The target, a START-like domain-containing protein from Bacteroidota: MKEAFRLEYSLKGSVPVLWKLISTPNGLSEWFADNVQAEDSIYTFQWGRTSEQAEVVSMVQGESIRYRWLDEPEDTYFEFNIQYSELTGNVSLWVTDYAEPEDQEDAVNLWNYEIEKLMRRSGM

The starting binder, a 120-residue nanobody: QVQLVESGGGLVQAGGSLRLSCAASGFTFDSYVINWFRRAPGKEREFVAAISLSRGDTFYTDSVQGRFTISRDHAKNTVSLQMNSLRPEDTAVYYCAAGLFRASDDYLYWGQGTRVTVSA

Folding the sequences together gives this model.
């Protein structure tokens, strides 16, 4: 059974830039997938020879966006949440995802790898 | 964590057959795409075949299409590559590689490789 986990990443840069990177097809194509296209609330992600579809199931502009893979159970999702720290002036990205317990370490390693691509390719 | 062990390599005459096996452990089998790559002497590693473990979708490079068949066995947590009508240019070290589906090919777990030699 898939279980939820959350990760926090400290990033540099601006909230509007981060929001574009996590919420738009062009933004996601910079780091998360090889190509992303959208029709209404359905995003199609491509990696090499495969593609996967997700639905945007909730969004708070400039703050959070939640996606649900169409071929996964309805109670699973992945979500980006932007947090700004008044104390440090830093921008944080929280990622929530689901994985089987035995896959969680690999899923975390993949997220670390993908977020590092985001940082390098966007200057964050 | 993810562990991949290839087997089944060897020496075979042109026109013959070999069956490679990749034993996989340390993950939920359906969460992964399993690939075979090969590296011929003096050449870059190249894609051979892939199978999506959740959907069973298969992909092959053109030069092996119709000769090689990739398949999965959920009960044994193995992926096999049946190689028929082998040619000398199929001589290479064959590698099994695993990645989570929904991930780029630049983040893969690799096996140690198994050598295949096809003699004329």
């Amino acid at each position: 059974m898939k279980e939820a986990f959350r990760l926090e990443y400290s990033l540099k840069g601006s909230v509007p830039v981060l929001w574009k990177l996590i919420s738009t097809p062009n933004g996601l194509s910079e780091w998360f997938a090889d190509n992303v296209q959208a029709e209404d609330s359905i995003y199609t992600f491509q990696w090499g020879r495969t593609s996967e579809q997700a639905e945007v199931v909730s969004m708070v502009q400039g703050e959070s966006i939640r996606y649900r893979w169409l071929d996964e159970p309805e109670d699973t999702y992945f979500e980006f949440n932007i947090q700004y720290s008044e104390l440090t002036g830093n921008v944080s990205l929280w990622v929530t995802d689901y994985a089987e317990p035995e896959d969680q370490e690999d899923a975390v390693n993949l997220w670390n790898y993908e977020i590092e691509k985001l940082m390098r390719r966007s200057g964050m | 964590q993810v562990q991949l062990v290839e087997s089944g390599g060897g020496l075979v005459q042109a026109g013959g057959s070999l069956r490679l096996s990749c034993a996989a452990s340390g993950f939920t089998f359906d969460s992964y795409v399993i690939n075979w790559f090969r590296r011929a002497p003096g050449k870059e590693r190249e894609f051979v075949a892939a199978i999506s473990l959740s959907r069973g979708d298969t992909f092959y490079t053109d030069s092996v299409q119709g000769r090689f068949t990739i398949s999965r066995d959920h009960a044994k947590n193995t992926v096999s590559l049946q190689m028929n009508s082998l040619r000398p240019e199929d001589t290479a070290v064959y590698y099994c590689a695993a990645g989570l589906f929904r991930a780029s090919d630049d983040y893969l777990y690799w096996g140690q490789g198994t050598r295949v030699t096809v003699s004329a």

The site had two parts. Target strands and loops presented aromatic W47 and W69, acidic D34, E52, D71 and E72, and basic R49. A helical stretch of the target carried acidic D103 and D106, followed by L110, Y113 and K117. Both chains are numbered sequentially, without an antibody numbering scheme. All structures and outcomes here were computed, and none was measured in an experiment.

## Step 1: T28A+L100P+S104V

The triple mutation T28A+L100P+S104V came out behind the starting design in the prediction. Originally, T28 in CDR1 lay against target E100 and hydrogen-bonded to target D103. In CDR3, L100 rested on target L110, and S104 hydrogen-bonded to target D34. The variant could not be placed reliably on the target. Losing two hydrogen-bonding hydroxyls may have mattered, but no single mutation could be blamed.

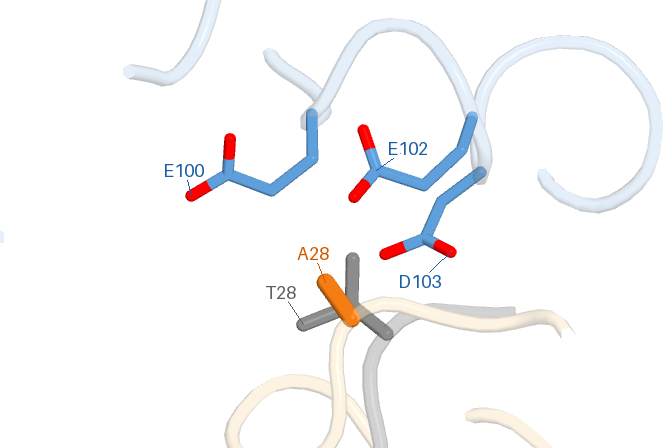
T28A beside target E100, E102 and D103, with the old side chain gray, the new one orange and target residues blue. In every panel, a dashed line is a polar contact in that particular model; a bond that most other predictions lack is treated as absent in the text.

## Step 2: Y107I

Y107I, also made on the starting design, was computed to be unfavorable. This CDR3 tyrosine had lain across N109, L110 and Y113 of the target helix, and with isoleucine no dependable complex emerged. A short, branched side chain probably could not cover that surface as a broad ring did.

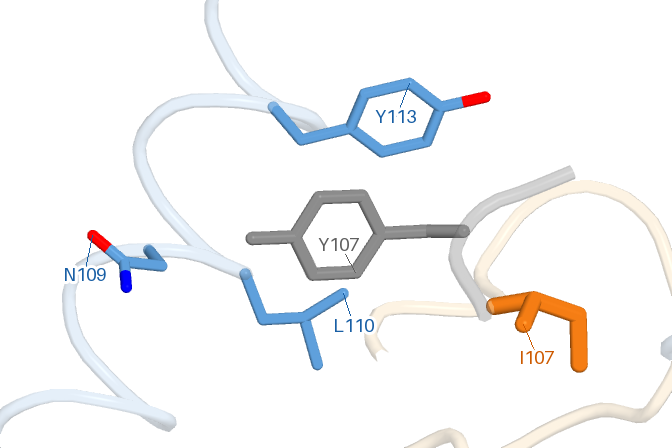
Y107I beside target N109, L110 and Y113.

## Step 3: F29S

F29S came out ahead in the prediction and became the running best. In CDR1, phenylalanine had made no consistent target contact, whereas serine hydrogen-bonded to target D103. Binder N35 also gained a hydrogen bond to target R49. In exchange, binder S31 and the backbone of T28 lost their bonds to target D103, and T28 left target E100. A small hydrogen-bond donor plausibly suited this acidic patch, though the wider rearrangement may have contributed.

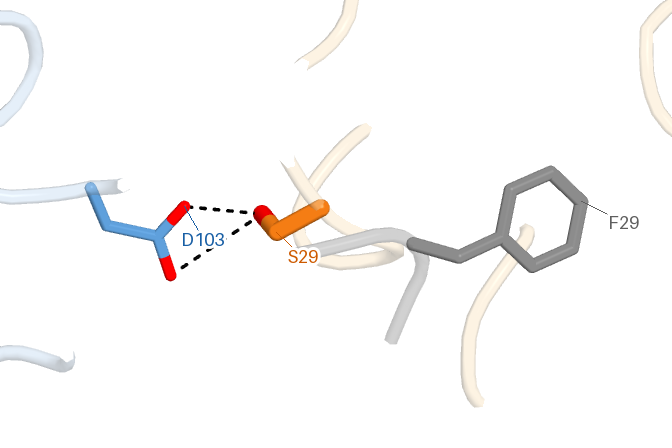
F29S beside target D103.

## Step 4: R102K

With R102K, the design fell behind the running best in the prediction. The CDR3 arginine had nestled against target W47 and W69 while forming salt bridges with E52, D71 and E72. Lysine still touched the tryptophans and E52 but bridged only to E72. Binder S31 regained its bond to target D103, while N35 and S104 lost theirs to target R49 and D34. Charge alone seemed insufficient: arginine's flat guanidinium group can engage several carboxylates more readily than lysine's amine.

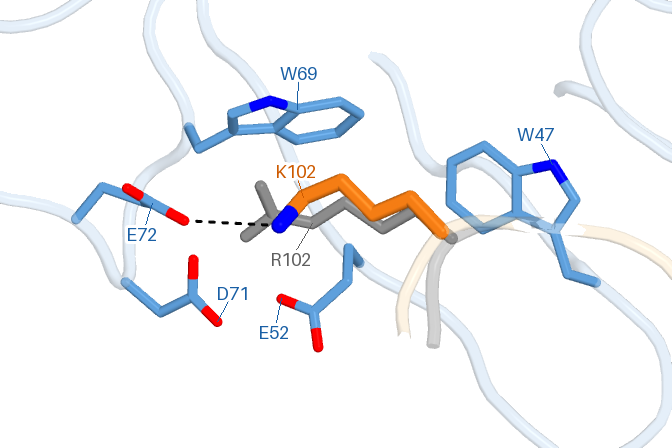
R102K among target W47, E52, W69, D71 and E72.

## Step 5: R102I

R102I was computed to be strongly unfavorable, and the model found no convincing binding arrangement. Isoleucine is hydrophobic, which might suit the target's tryptophans, but it has neither arginine's reach nor its charge. It probably left target E52, D71 and E72 without an important partner.

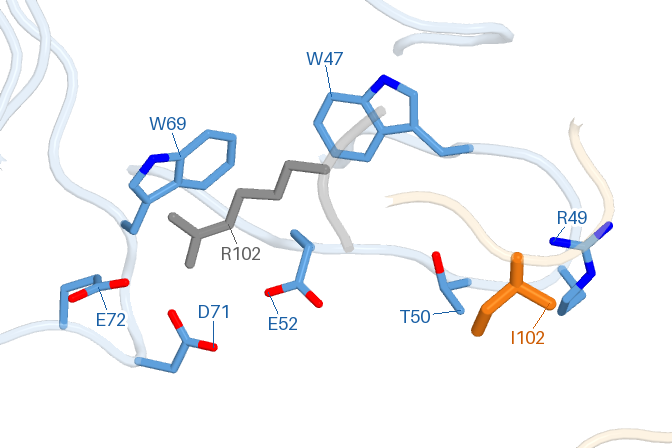
R102I laid onto the earlier design's pose, near target W47, E52, W69, D71 and E72.

## Step 6: Y107F

The prediction put Y107F behind the running best. Phenylalanine preserved the packing on target L110 and Y113 and added N109, while binder Y109 gained contact with target D106. However, the hydrogen bonds from binder N35 and S104 to target R49 and D34 disappeared. The local contacts did not explain why the hydroxyl mattered, so its effect may have been indirect.

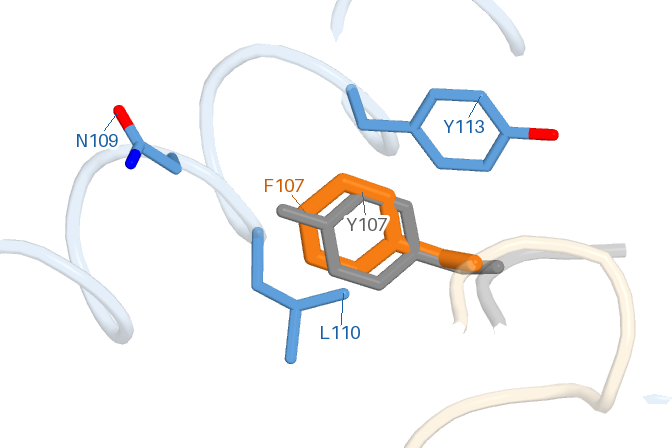
Y107F beside target N109, L110 and Y113.

## Step 7: D105A

D105A was unfavorable in the computation. The CDR3 aspartate had formed a salt bridge with target R49, whereas alanine only grazed target D34. Binder N35 and S104 again lost their hydrogen bonds. A methyl group apparently offered too little to replace the interaction that was removed.

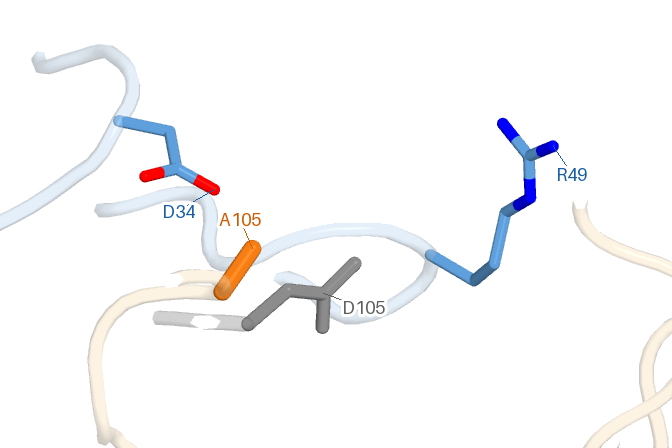
D105A beside target D34 and R49.

## Step 8: L100P

L100P on its own came out ahead in the prediction and joined F29S in the running best. Leucine had touched target D106 and L110, and proline kept only L110, so added contact could not explain the gain. Proline restricts the backbone and may have steadied CDR3 in a suitable shape. This cast suspicion on T28A or S104V in step 1, although that variant also lacked F29S.

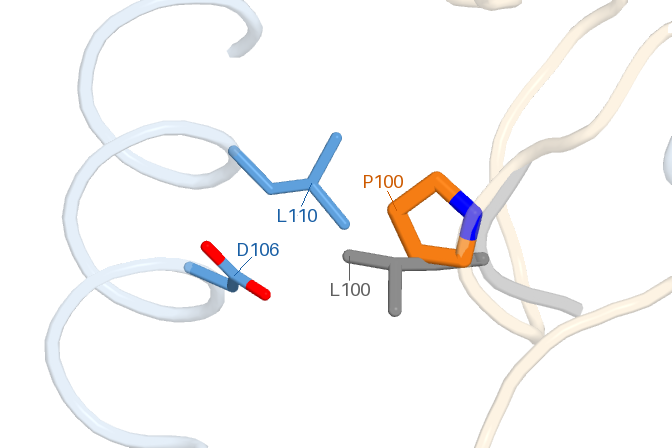
L100P beside target D106 and L110.

## Step 9: G99K+F101Y+D105Y

G99K+F101Y+D105Y was computed to be favorable, and all three CDR3 mutations were carried forward. Glycine 99 had lacked a steady partner, and lysine only brushed target W47 and T50. Tyrosine 101 lay against target E52, as phenylalanine had. Tyrosine 105 exchanged the salt bridge with target R49 for packing on target G48.

Hydrogen bonds also shifted. Binder T28 lost one to the backbone of target E102 and gained one from its own backbone to target D103, while binder Y109 replaced Y32 as a partner of target D106. No mutation could be credited alone, but the salt bridge at position 105 was evidently dispensable in this combination.

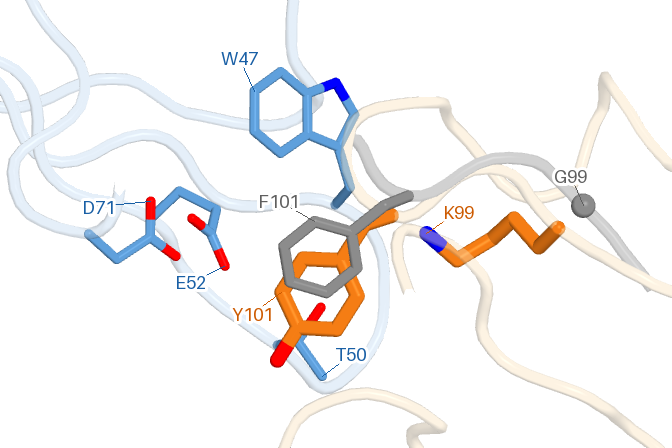
F101Y and G99K near target W47, T50, E52 and D71.

## Step 10: R55N+R102D+Y109D

R55N+R102D+Y109D came out far behind the running best in the prediction, with no reliable complex. Binder R55 in CDR2 had bridged to target E52 and D71, sharing them with R102, and binder Y109 had hydrogen-bonded to target D106. Removing two positive charges and adding two negative ones near acidic surfaces probably turned attraction into repulsion, although the individual effects were not separated.

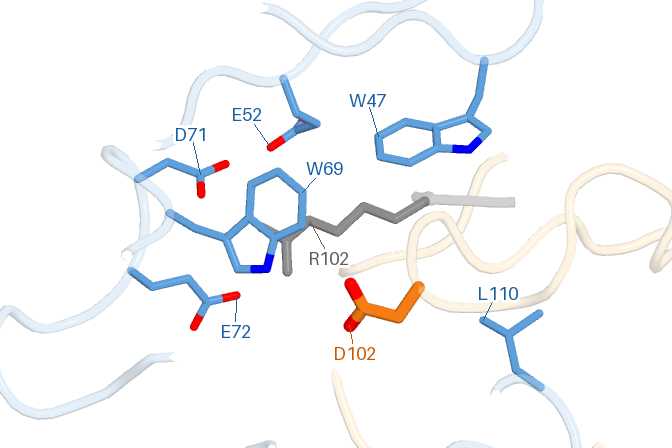
R102D laid onto the earlier design's pose, near target W47, E52, W69, D71 and E72.

## Step 11: F59I+R102G+D106S

The computation found F59I+R102G+D106S highly unfavorable. F59 in CDR2 had rested on target R49 and T50, R102 had occupied the aromatic and acidic cluster, and binder D106 had engaged target Y113 and K117. No trustworthy pose remained. Deleting the arginine side chain was a likely contributor, given steps 4 and 5, but three contact regions had changed at once.

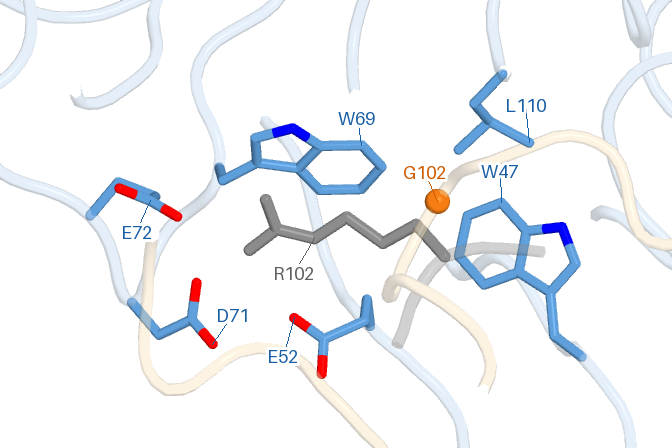
R102G superimposed on the earlier design's pose, with target W47, E52, W69, D71 and E72.

## Step 12: P100R+A103P+Y107V

P100R+A103P+Y107V finished far behind in the prediction. All three original residues had gathered around target L110, with Y107 also reaching target Y113, and the variant's position on the target was uncertain. A bulky charge, a new backbone constraint and the loss of a ring could each have disturbed this hydrophobic patch.

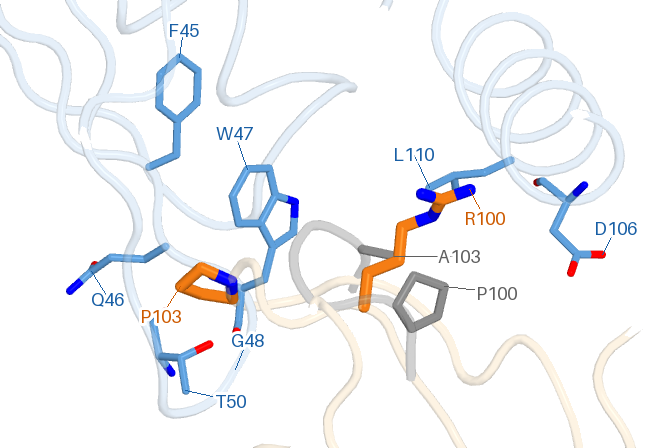
A103P and P100R laid onto the earlier design's pose, near target W47, G48, D106 and L110.

## Step 13: D106W

The binder mutation D106W was computed to be unfavorable by a wide margin. This CDR3 aspartate had packed against target Y113, made backbone and side-chain hydrogen bonds to it, and formed a salt bridge with target K117. With tryptophan, the model settled on no credible complex. The indole could not supply the charge and may have been too large for the space.

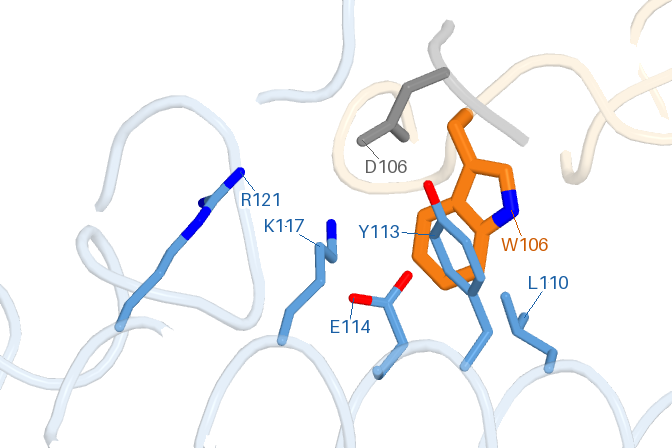
Binder D106W superimposed on the earlier design's pose, near target Y113, E114, K117 and R121.

## Step 14: A103S

A103S left the design far behind the running best in the prediction. Alanine had sat against target L110, whereas serine made only glancing contact with target W47, L110 and E114. Binder D106 lost its packing and backbone hydrogen bond to target Y113, Y105 moved from target G48 to Y113, and R102 gained packing on target E52. A hydroxyl probably fitted poorly in this snug, nonpolar spot and displaced the neighboring loop residues.

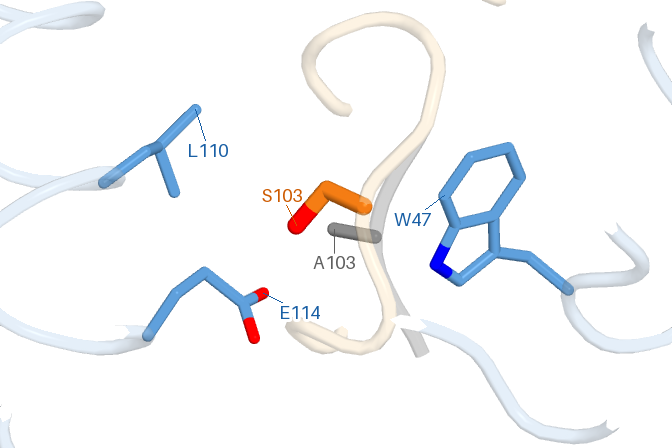
A103S beside target W47, L110 and E114.

## Step 15: D106S

D106S alone was strongly unfavorable in the computation. The binder's serine retained a hydrogen bond to target Y113 but lost the backbone bond, the packing and the salt bridge with target K117. Farther away, binder T28 lost its backbone bond to target D103, R102 its bridge to target E72, and S104 its bond to target D34. Since both a small and a large neutral replacement fared badly, aspartate's charge and geometry probably mattered more than size alone.

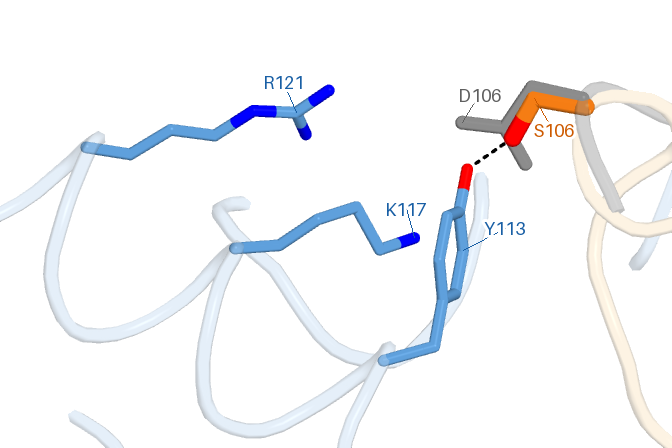
Binder D106S beside target Y113, K117 and R121.

## What the target wants from a binder

The best design overall came from step 9 and carried F29S+G99K+L100P+F101Y+D105Y. It came out far ahead of the start in the prediction, with a confidently modelled interface.

Its sequence: QVQLVESGGGLVQAGGSLRLSCAASGFTSDSYVINWFRRAPGKEREFVAAISLSRGDTFYTDSVQGRFTISRDHAKNTVSLQMNSLRPEDTAVYYCAAKPYRASYDYLYWGQGTRVTVSA

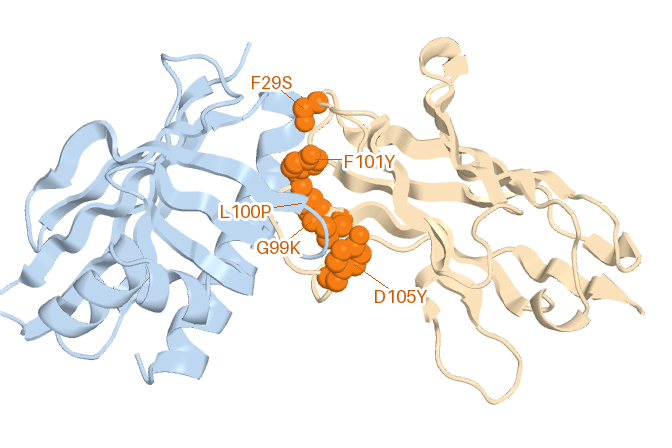
The final complex, with the target pale blue, the binder pale orange and the side chains that differ from the start as orange spheres.

The predictions favored a CDR3 that spanned both parts of the site. On one side, they called for arginine at binder position 102, lying against target W47 and W69 and pairing with E52, D71 and E72. On the helix, they favored proline at binder position 100, alanine at 103 and tyrosine at 107 around target L110, with aspartate at 106 facing target Y113 and K117.

Serine was preferred to phenylalanine at binder position 29, beside target D103, while K99, Y101 and Y105 were supported only as a group. Binder T28, R55, F59, S104 and Y109 supplied further modelled contacts but were never changed singly. The predictions argued against replacing binder R102, even with lysine, neutralizing binder D106, adding a hydroxyl at 103, or removing the ring or hydroxyl at 107. They also disfavored trimming position 105 to alanine.